The target was a putative restriction endonuclease domain-containing protein from Cyanobacteriota.

Target sequence: MTITLAAPLNQIVLSPGSAMTVSGLTWQHYQLLLEELGDDRATRLTYSNGVLEIRMPSQLHEIINRLLSKIIFALAEELELESVDLGSTTWNREDLDQGIEPDSCFFIQNAHRVQGINPDIPSDLPPDLVVEVDIASASDRKLAIYQAPGVPELWVYGKGRVKILDLRGEQVTEAERSLAFPAIASEQLHAWIVLRERETDLMVVKTVRQFCKTLGQ

Starting design, an 88-residue minibinder: NEIDEDKANFLVKATLPLNEEPTPIVDIDLTDPDIAIVIIDLGGGIIVEVVIEIGGHEVEVLVGFEWDDDKKSLTITVAVYYLDDDDN

Backbone model:
């Protein structure tokens, strides 16, 4: 039996902070839905092995995701690294029967391989760093989706905490320091996220820049 | 019971084309105080899972189904209401 989700958008309503998952969908159904929805939407889609998730980010998701992107930019600048921000660019791998729109994704060490505003990204070159802001906990399914194409590092926010995950081995491990930014401890990253509870994003980013300047002594 | 969509704190609504009217089996998990999970087994290997951030609120979850026999489609509505928002 085959279910088609090619319904008009007015037949799918998700409040911010909700998600819907449907099993039994083919890769072709996922591709048709991506084409129908287009690029101008707030939802995030994840597909693997017959299961499609449609997620609508909450206000908290947006605040944390945007803050982490600004922190990454400031870190790259202050630590003299390159950064290419690809946002929620869709990463489709039909050979792996999976596709995902991360909350944010970046090239740092491999930034030289992705130049311009229409980069021709090799199909076997994953992002150096992915950011996922989950509702309550990291999804094991999303971890596998990033491990398969070789994403080395994932920053996960959930349950009021941010973690740095090293995906390079056969097992996912929580890292004490970022791979992309080795000077940055995960505890420090978490402290900056907690600071946002009391400060503006601008003040948090200023704090990040000042911290980096003390490292350059 | 009719769902008051305008008063829901969270609303998930979707219309799914199906070959025949299902007999849905619903399971609602509120174990985690931060999220509500609604699992809907439609039969034939089709499972719909709805996850909603509830942020520690005490909630009521209502699930509704409407079958359109002309279109062979099922409309699923999941509505979440905060119970701890009193007008005291």
């Amino acid at each position: 039996m085959t279910i088609t989700l090619a319904a008009p958008l007015n037949q799918i309503v998700l409040s911010p902070g909700s998600a819907m998952t449907v099993s039994g969908l083919t890769w072709q159904h996922y591709q048709l839905l991506l084409e129908e929805l287009g690029d101008d939407r707030a939802t995030r889609l994840t597909y693997s092995n017959g299961v499609l998730e449609i997620r609508m980010p909450s206000q908290l998701h947006e605040i944390i995701n945007r803050l982490l992107s600004k922190i990454i930019f400031a870190l790259a600048e202050e630590l003299e690294l390159e950064s290419v921000d690809l946002g929620s660019t869709t990463w489709n791998r039909e050979d792996l029967d999976q596709g995902i729109e991360p909350d944010s994704c970046f090239f740092i060490q491999n930034a030289h391989r992705v130049q311009g505003i229409n980069p021709d990204i090799p199909s076997d070159l994953p992002p150096d760093l992915v950011v996922e802001v989950d509702i309550a906990s990291a999804s094991d399914r999303k971890l596998a989706i990033y491990q398969a194409p070789g994403v080395p590092e994932l920053w996960v926010y959930g349950k009021g905490r941010v973690k740095i995950l090293d995906l390079r081995g056969e097992q996912v491990t929580e890292a004490e320091r970022s791979l992309a930014f080795p000077a940055i401890a995960s505890e420090q990253l978490h402290a900056w996220i907690v600071l946002r509870e009391r400060e503006t994003d601008l003040m948090v980013v200023k704090t990040v820049r000042q911290f980096c300047k003390t490292l350059g002594q | 019971n009719e769902i008051d969509e305008d008063k829901a704190n969270f609303l998930v609504k979707a219309t799914l084309p199906l070959n025949e009217e299902p007999t849905p089996i619903v399971d609602i998990d509120l174990t985690d105080p931060d999220i509500a999970i609604v699992i809907i087994d439609l039969g034939g290997g089709i499972i719909v899972e709805v996850v909603i951030e509830i942020g520690g609120h005490e909630v009521e979850v209502l699930v509704g189904f409407e079958w359109d026999d002309d279109k062979k489609s099922l409309t699923i509505t999941v509505a979440v209401y905060y119970l701890d928002d009193d007008d005291n």

Every structure and outcome described here was computed, and none was confirmed by experiment.

## Leu18 to Tyr

Given the edit of Leu18 to Tyr, the model expected greatly diminished binding. Leu18 lay in a binder loop just after the first strand and had no consistent contact with the target. The mutant could not be placed reliably on the target, so the contacts did not explain the loss. A large aromatic ring may have been difficult to accommodate in this loop.

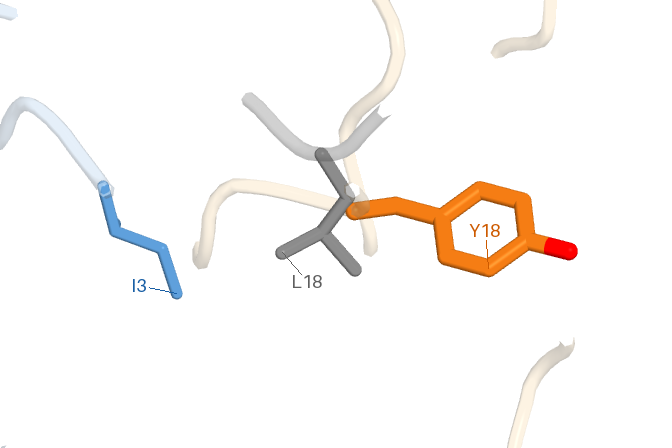
Leu18 to Tyr near target Ile3, overlaid on the earlier pose, with the old side chain in gray, the new one in orange and target residues in blue. Dashes in these pictures mark polar contacts in a single prediction; some don't hold up in repeat predictions, and the text doesn't count them.

## Pro17 to Leu

The affinity of the Pro17 to Leu mutant was predicted to sink far below that of the best design so far. Pro17, at the end of the binder's first strand, had only grazed target Ile3 and Thr4, and with leucine there the model found no dependable binding arrangement. Proline restricts backbone rotation, so its value may have lain in shaping the chain where the strand gave way to a loop.

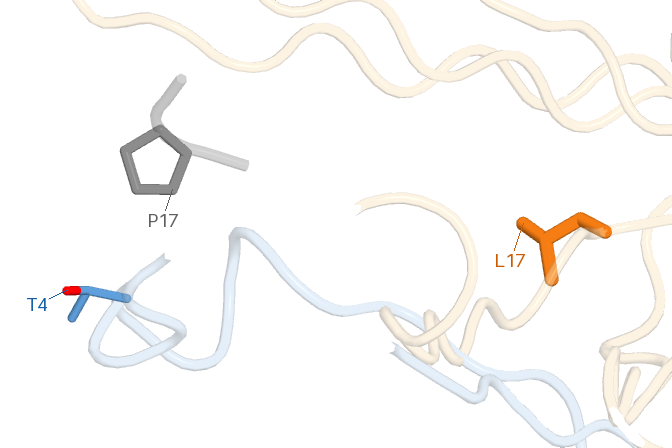
Pro17 to Leu, overlaid on the earlier pose, beside target Thr4.

## Leu18 to Asn

The Leu18 to Asn mutant probably bound much less strongly, according to the model. Asparagine is close to leucine in size but polar, and it too left the binder's placement uncertain. Bulk alone therefore could not account for both results at this loop position. A preference for an aliphatic side chain was plausible, although Leu18 had shown no lasting target contact to support the idea.

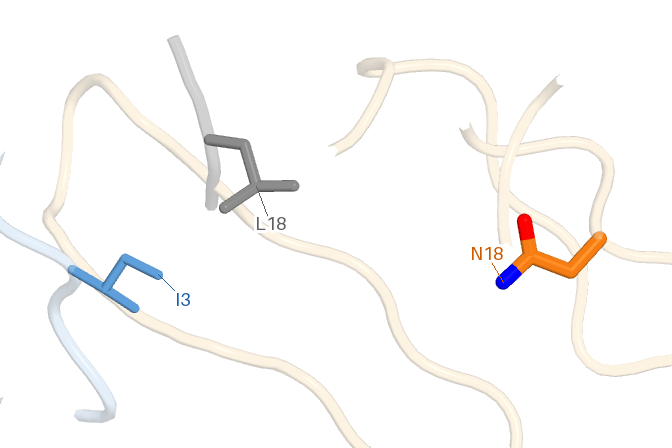
Leu18 to Asn, overlaid on the earlier pose, near target Ile3.

## Lys13 to Leu

For the Lys13 to Leu mutant, the predicted strength of binding shrank sharply. Lys13, in the binder's first strand, had been hydrogen-bonded to target Val13, backbone to backbone. Leucine could in principle make the same bond, yet no trustworthy complex emerged. The charged side chain may have helped to define which face of the strand pointed toward solvent.

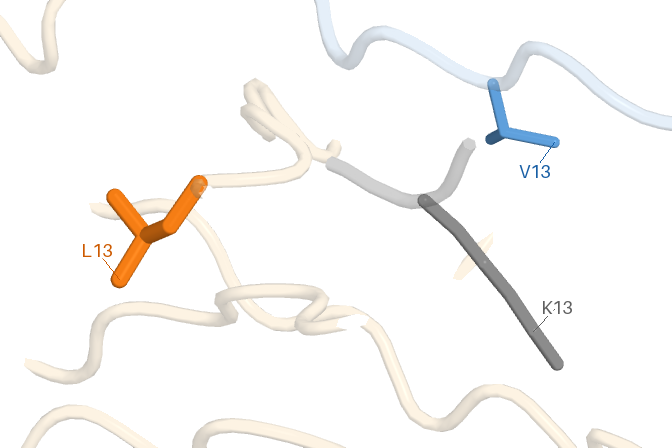
Lys13 to Leu, overlaid on the earlier pose, with target Val13.

## Leu11 to Met

With Leu11 changed to Met, the model expected much weaker binding. Leu11 had tied the binder's first strand to target Ser15 through hydrogen bonds from its backbone, whereas the mutant had no well-defined position on the target. Methionine keeps the hydrophobic character but is unbranched and more flexible. The result suggested that leucine's shape mattered, even where the bonding was done by the main chain.

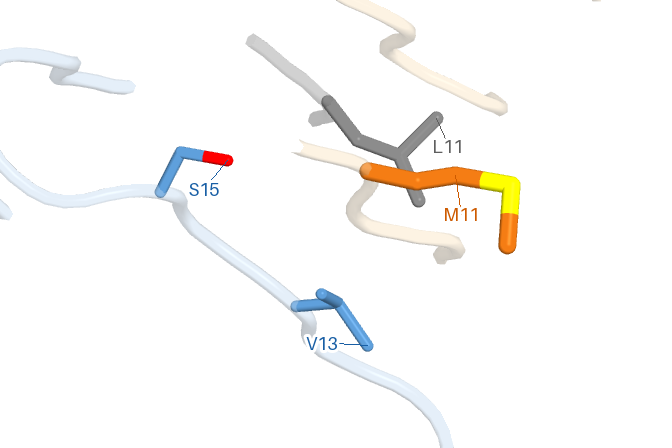
Leu11 to Met, overlaid on the earlier pose, with target Val13 and Ser15.

## Val50 to Phe

The modelled affinity of the Val50 to Phe mutant fell well below that of the best design so far. Val50, in the binder's fourth strand, had made only glancing contact with target Ala19. The phenylalanine ring rested against target Met20, ordinarily a favorable hydrophobic pairing, but the binder shifted and the backbone hydrogen bond between its Thr15 and target Gln11 disappeared. The ring had apparently found room at the expense of strand pairing elsewhere.

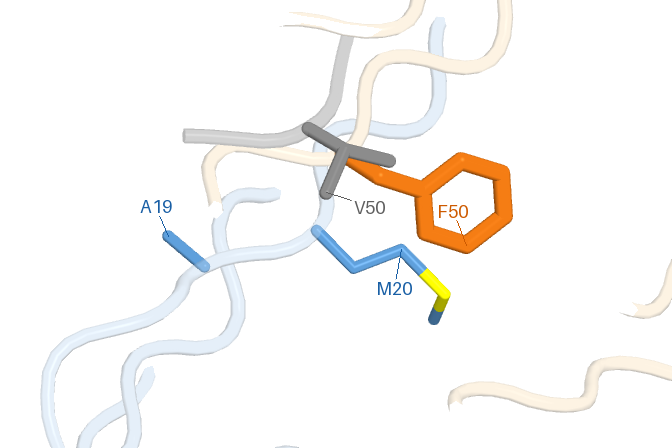
Val50 to Phe, with target Ala19 and Met20.

## Ala14 to Glu

The Ala14 to Glu mutant was predicted to bind far less strongly. Ala14, in the binder's first strand, had set its methyl group against target Met20, and with glutamate the model could not settle on a complex. A longer, negatively charged side chain was probably a poor match for this nonpolar spot, where it would have had to give up water without an evident charged partner.

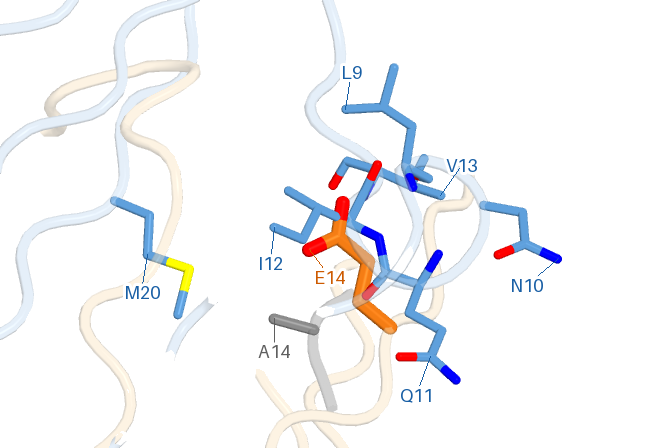
Ala14 to Glu, overlaid on the earlier pose, with target Leu9 through Val13 and Met20.

## Leu11 to Glu

For the Leu11 to Glu mutant, the computed strength of binding dropped steeply. Leucine's backbone had bonded to target Ser15, but with glutamate, as with methionine, the whole placement became doubtful. Because the neutral and the charged replacement fared alike, charge was unlikely to be the full explanation. Both lacked leucine's branched hydrocarbon end, which may have steadied this part of the first strand.

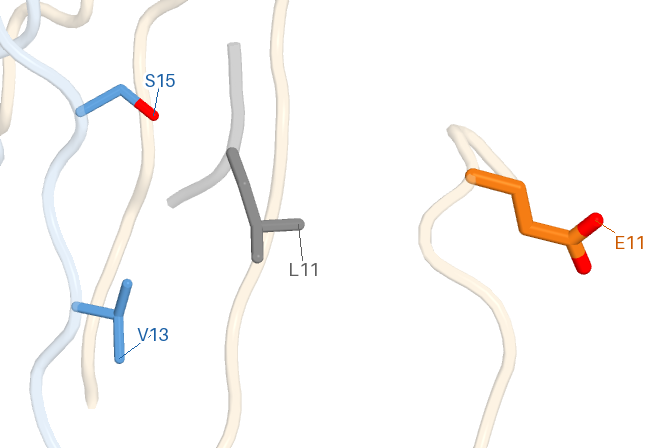
Leu11 to Glu, overlaid on the earlier pose, with target Val13 and Ser15.

## Asn19 to Leu

Given the edit of Asn19 to Leu, the model expected a severe loss of binding. Asn19, in the loop after the binder's first strand, had merely brushed target Met1, and the mutant gave no reliable complex to compare. So light a contact did not explain the result. Asparagine's amide can hydrogen-bond to exposed backbone and stabilize turns, and losing that ability may have mattered beside the target's N-terminus.

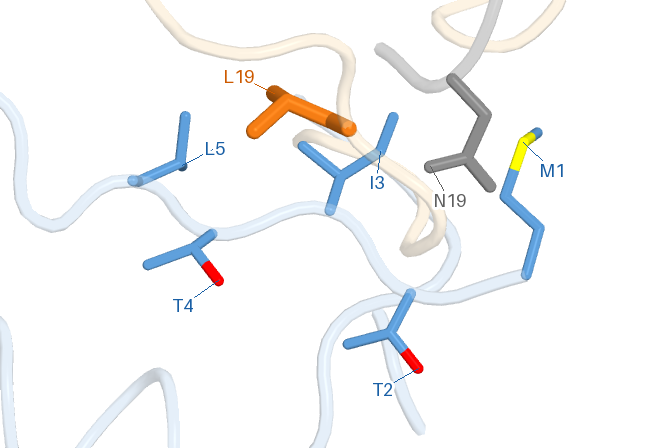
Asn19 to Leu, overlaid on the earlier pose, with target Met1 through Leu5.

## Glu49 to Thr

The predicted affinity of the Glu49 to Thr mutant rose far above that of the best design so far. In the binder's fourth strand, threonine kept the backbone hydrogen bond that glutamate had made with target Thr21, and the neighboring binder residue, Val48, gained contact with target Val22. Threonine branches at its beta carbon and favors extended strands, so it may have firmed up the pairing while removing a charge that had no evident partner. The edit was carried forward.

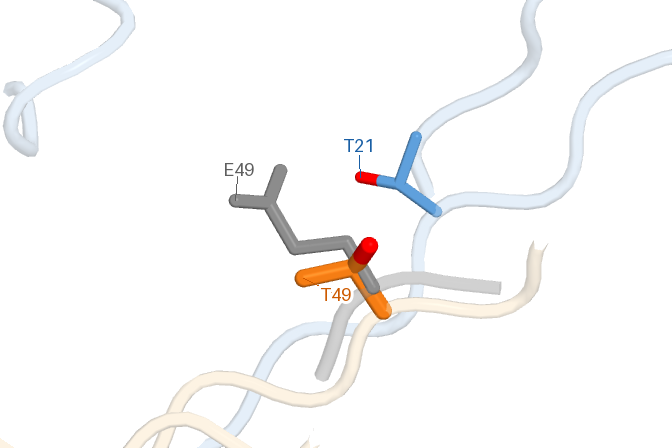
Glu49 to Thr, with target Thr21.

## Leu18 to Gln

The Leu18 to Gln mutant probably bound much more weakly, in the model's estimate, than the best design so far. In that design, which now carried Thr49, the binder's Leu18 lay against target Ile3. With glutamine, no credible arrangement was found. Tyrosine, asparagine and glutamine had all introduced a polar group, which suggested that this loop needed a purely hydrocarbon side chain to meet the target's hydrophobic N-terminal segment.

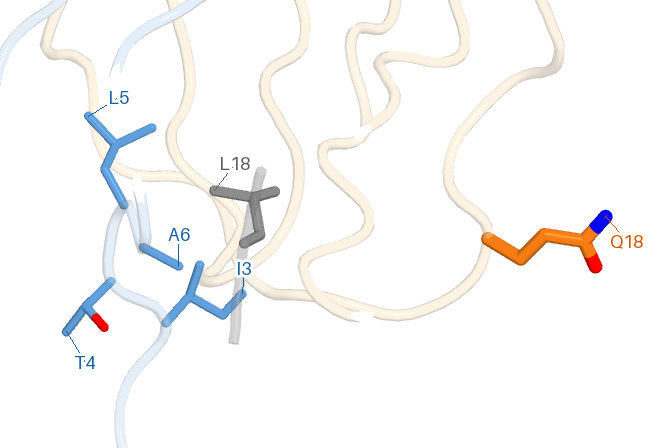
Leu18 to Gln, overlaid on the earlier pose, with target Ile3, Thr4, Leu5 and Ala6.

## Ile46 to Trp

For the Ile46 to Trp mutant, the predicted strength of binding persisted at about the same level. Ile46, at the start of the binder's fourth strand, had nestled against target Ile3, Thr4 and Leu5, whereas tryptophan met target Val22 and Leu25. Elsewhere, binder Leu11 gained contact with target Val13, and binder Pro17 lost contact with target Ala7. One hydrophobic patch seemed to have been traded for another of similar worth, and Ile46 was retained.

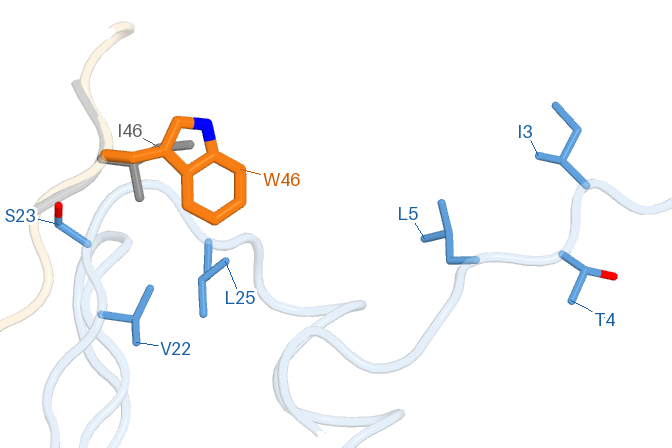
Ile46 to Trp, with target Ile3, Thr4, Leu5, Val22, Ser23 and Leu25.

## Ile39 to Thr

With Ile39 changed to Thr, the model expected improved binding. Neither side chain at this position in the binder's third strand had a consistent target contact, although binder Leu11 now leaned on target Val13. That contact had also appeared in the Trp46 mutant without a net benefit, so it was an incomplete explanation. Threonine keeps isoleucine's beta branching while being smaller and more polar, and it presumably acted indirectly through the binder's own fold. This mutant became the best design so far.

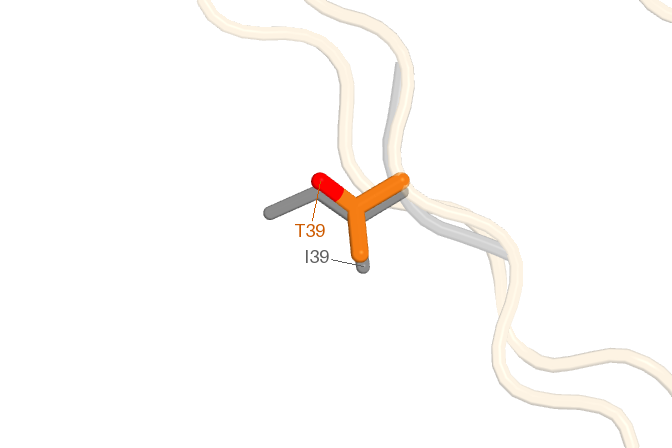
Ile39 to Thr, with no target residue close enough to be drawn.

## Asp32 to Thr

The computed affinity of the Asp32 to Thr mutant stayed roughly level with that of the best design so far. Asp32, in a binder loop, had formed a salt bridge with target Lys159, while the neutral threonine made no lasting target contact. Salt bridges exposed to water often contribute little, and binder Asp34, which also paired with Lys159, may have sufficed. The edit was not adopted.

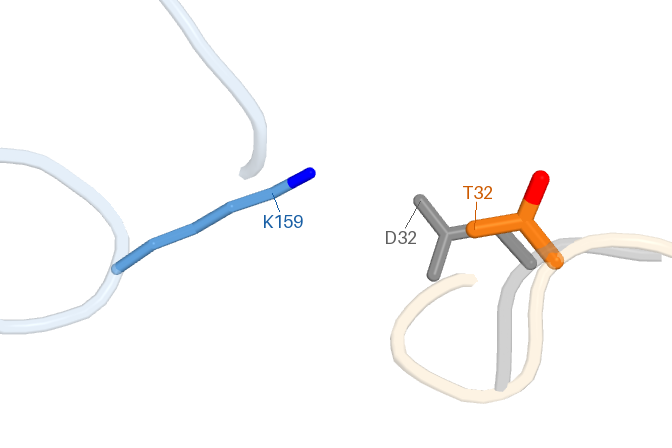
Asp32 to Thr, with target Lys159.

## Gly43 to Met

The Gly43 to Met mutant was predicted to bind about as strongly as the best design so far. Glycine and methionine alike only skimmed target Ile3 from the binder's third strand. The added hydrophobic side chain apparently found no target surface to bury itself against, and Gly43 was kept.

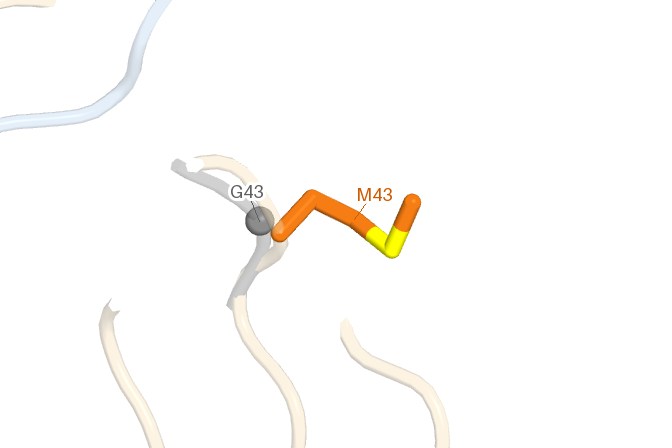
Gly43 to Met, with no target residue near enough to be shown.

## The resulting design

The best design overall combined Glu49 to Thr with Ile39 to Thr. It was predicted to bind far more strongly than the starting design, through a confidently modelled interface.

Final sequence: NEIDEDKANFLVKATLPLNEEPTPIVDIDLTDPDIAIVTIDLGGGIIVTVVIEIGGHEVEVLVGFEWDDDKKSLTITVAVYYLDDDDN

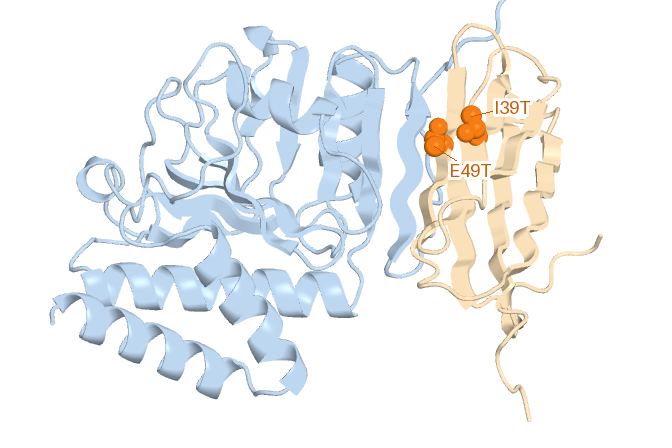
The whole final complex, with the target in pale blue, the binder in pale orange and the side chains that differ from the start as orange spheres.

The predictions favored a binder that paired its backbone with the target's N-terminal region along both its first and fourth strands. In the first, binder Leu11, Lys13, Thr15 and Pro17 bonded to target Ser15, Val13, Asn10 and Ala6, respectively. In the fourth, binder Ile47, Thr49, Val51 and Glu53 bonded to target Ser23, Thr21, Ala19 and Gly17. Side chains mattered even along these backbone pairings: the model preferred branched leucine at position 11, lysine at 13, rigid proline at 17 and strand-forming threonine at 49.

Target Met20 was surrounded by the binder's Val12, Ala14, Val48 and Val50, and the predictions favored keeping positions 14 and 50 small and nonpolar. At the target's N-terminus, they favored aliphatic Leu18 against target Ile3 and Leu5, and the amide of binder Asn19, a residue that in the final complex hydrogen-bonded to target Thr2 and Thr4. Binder position 46 accepted either isoleucine or tryptophan, edits at 32 and 43 made little difference, and threonine was preferred at 39, away from the interface.

The changes to avoid, on these predictions, were charge or bulk beside target Met20, polar groups at binder position 18, and the loss of the particular side chains that appeared to shape the binder's first strand and the loop following it.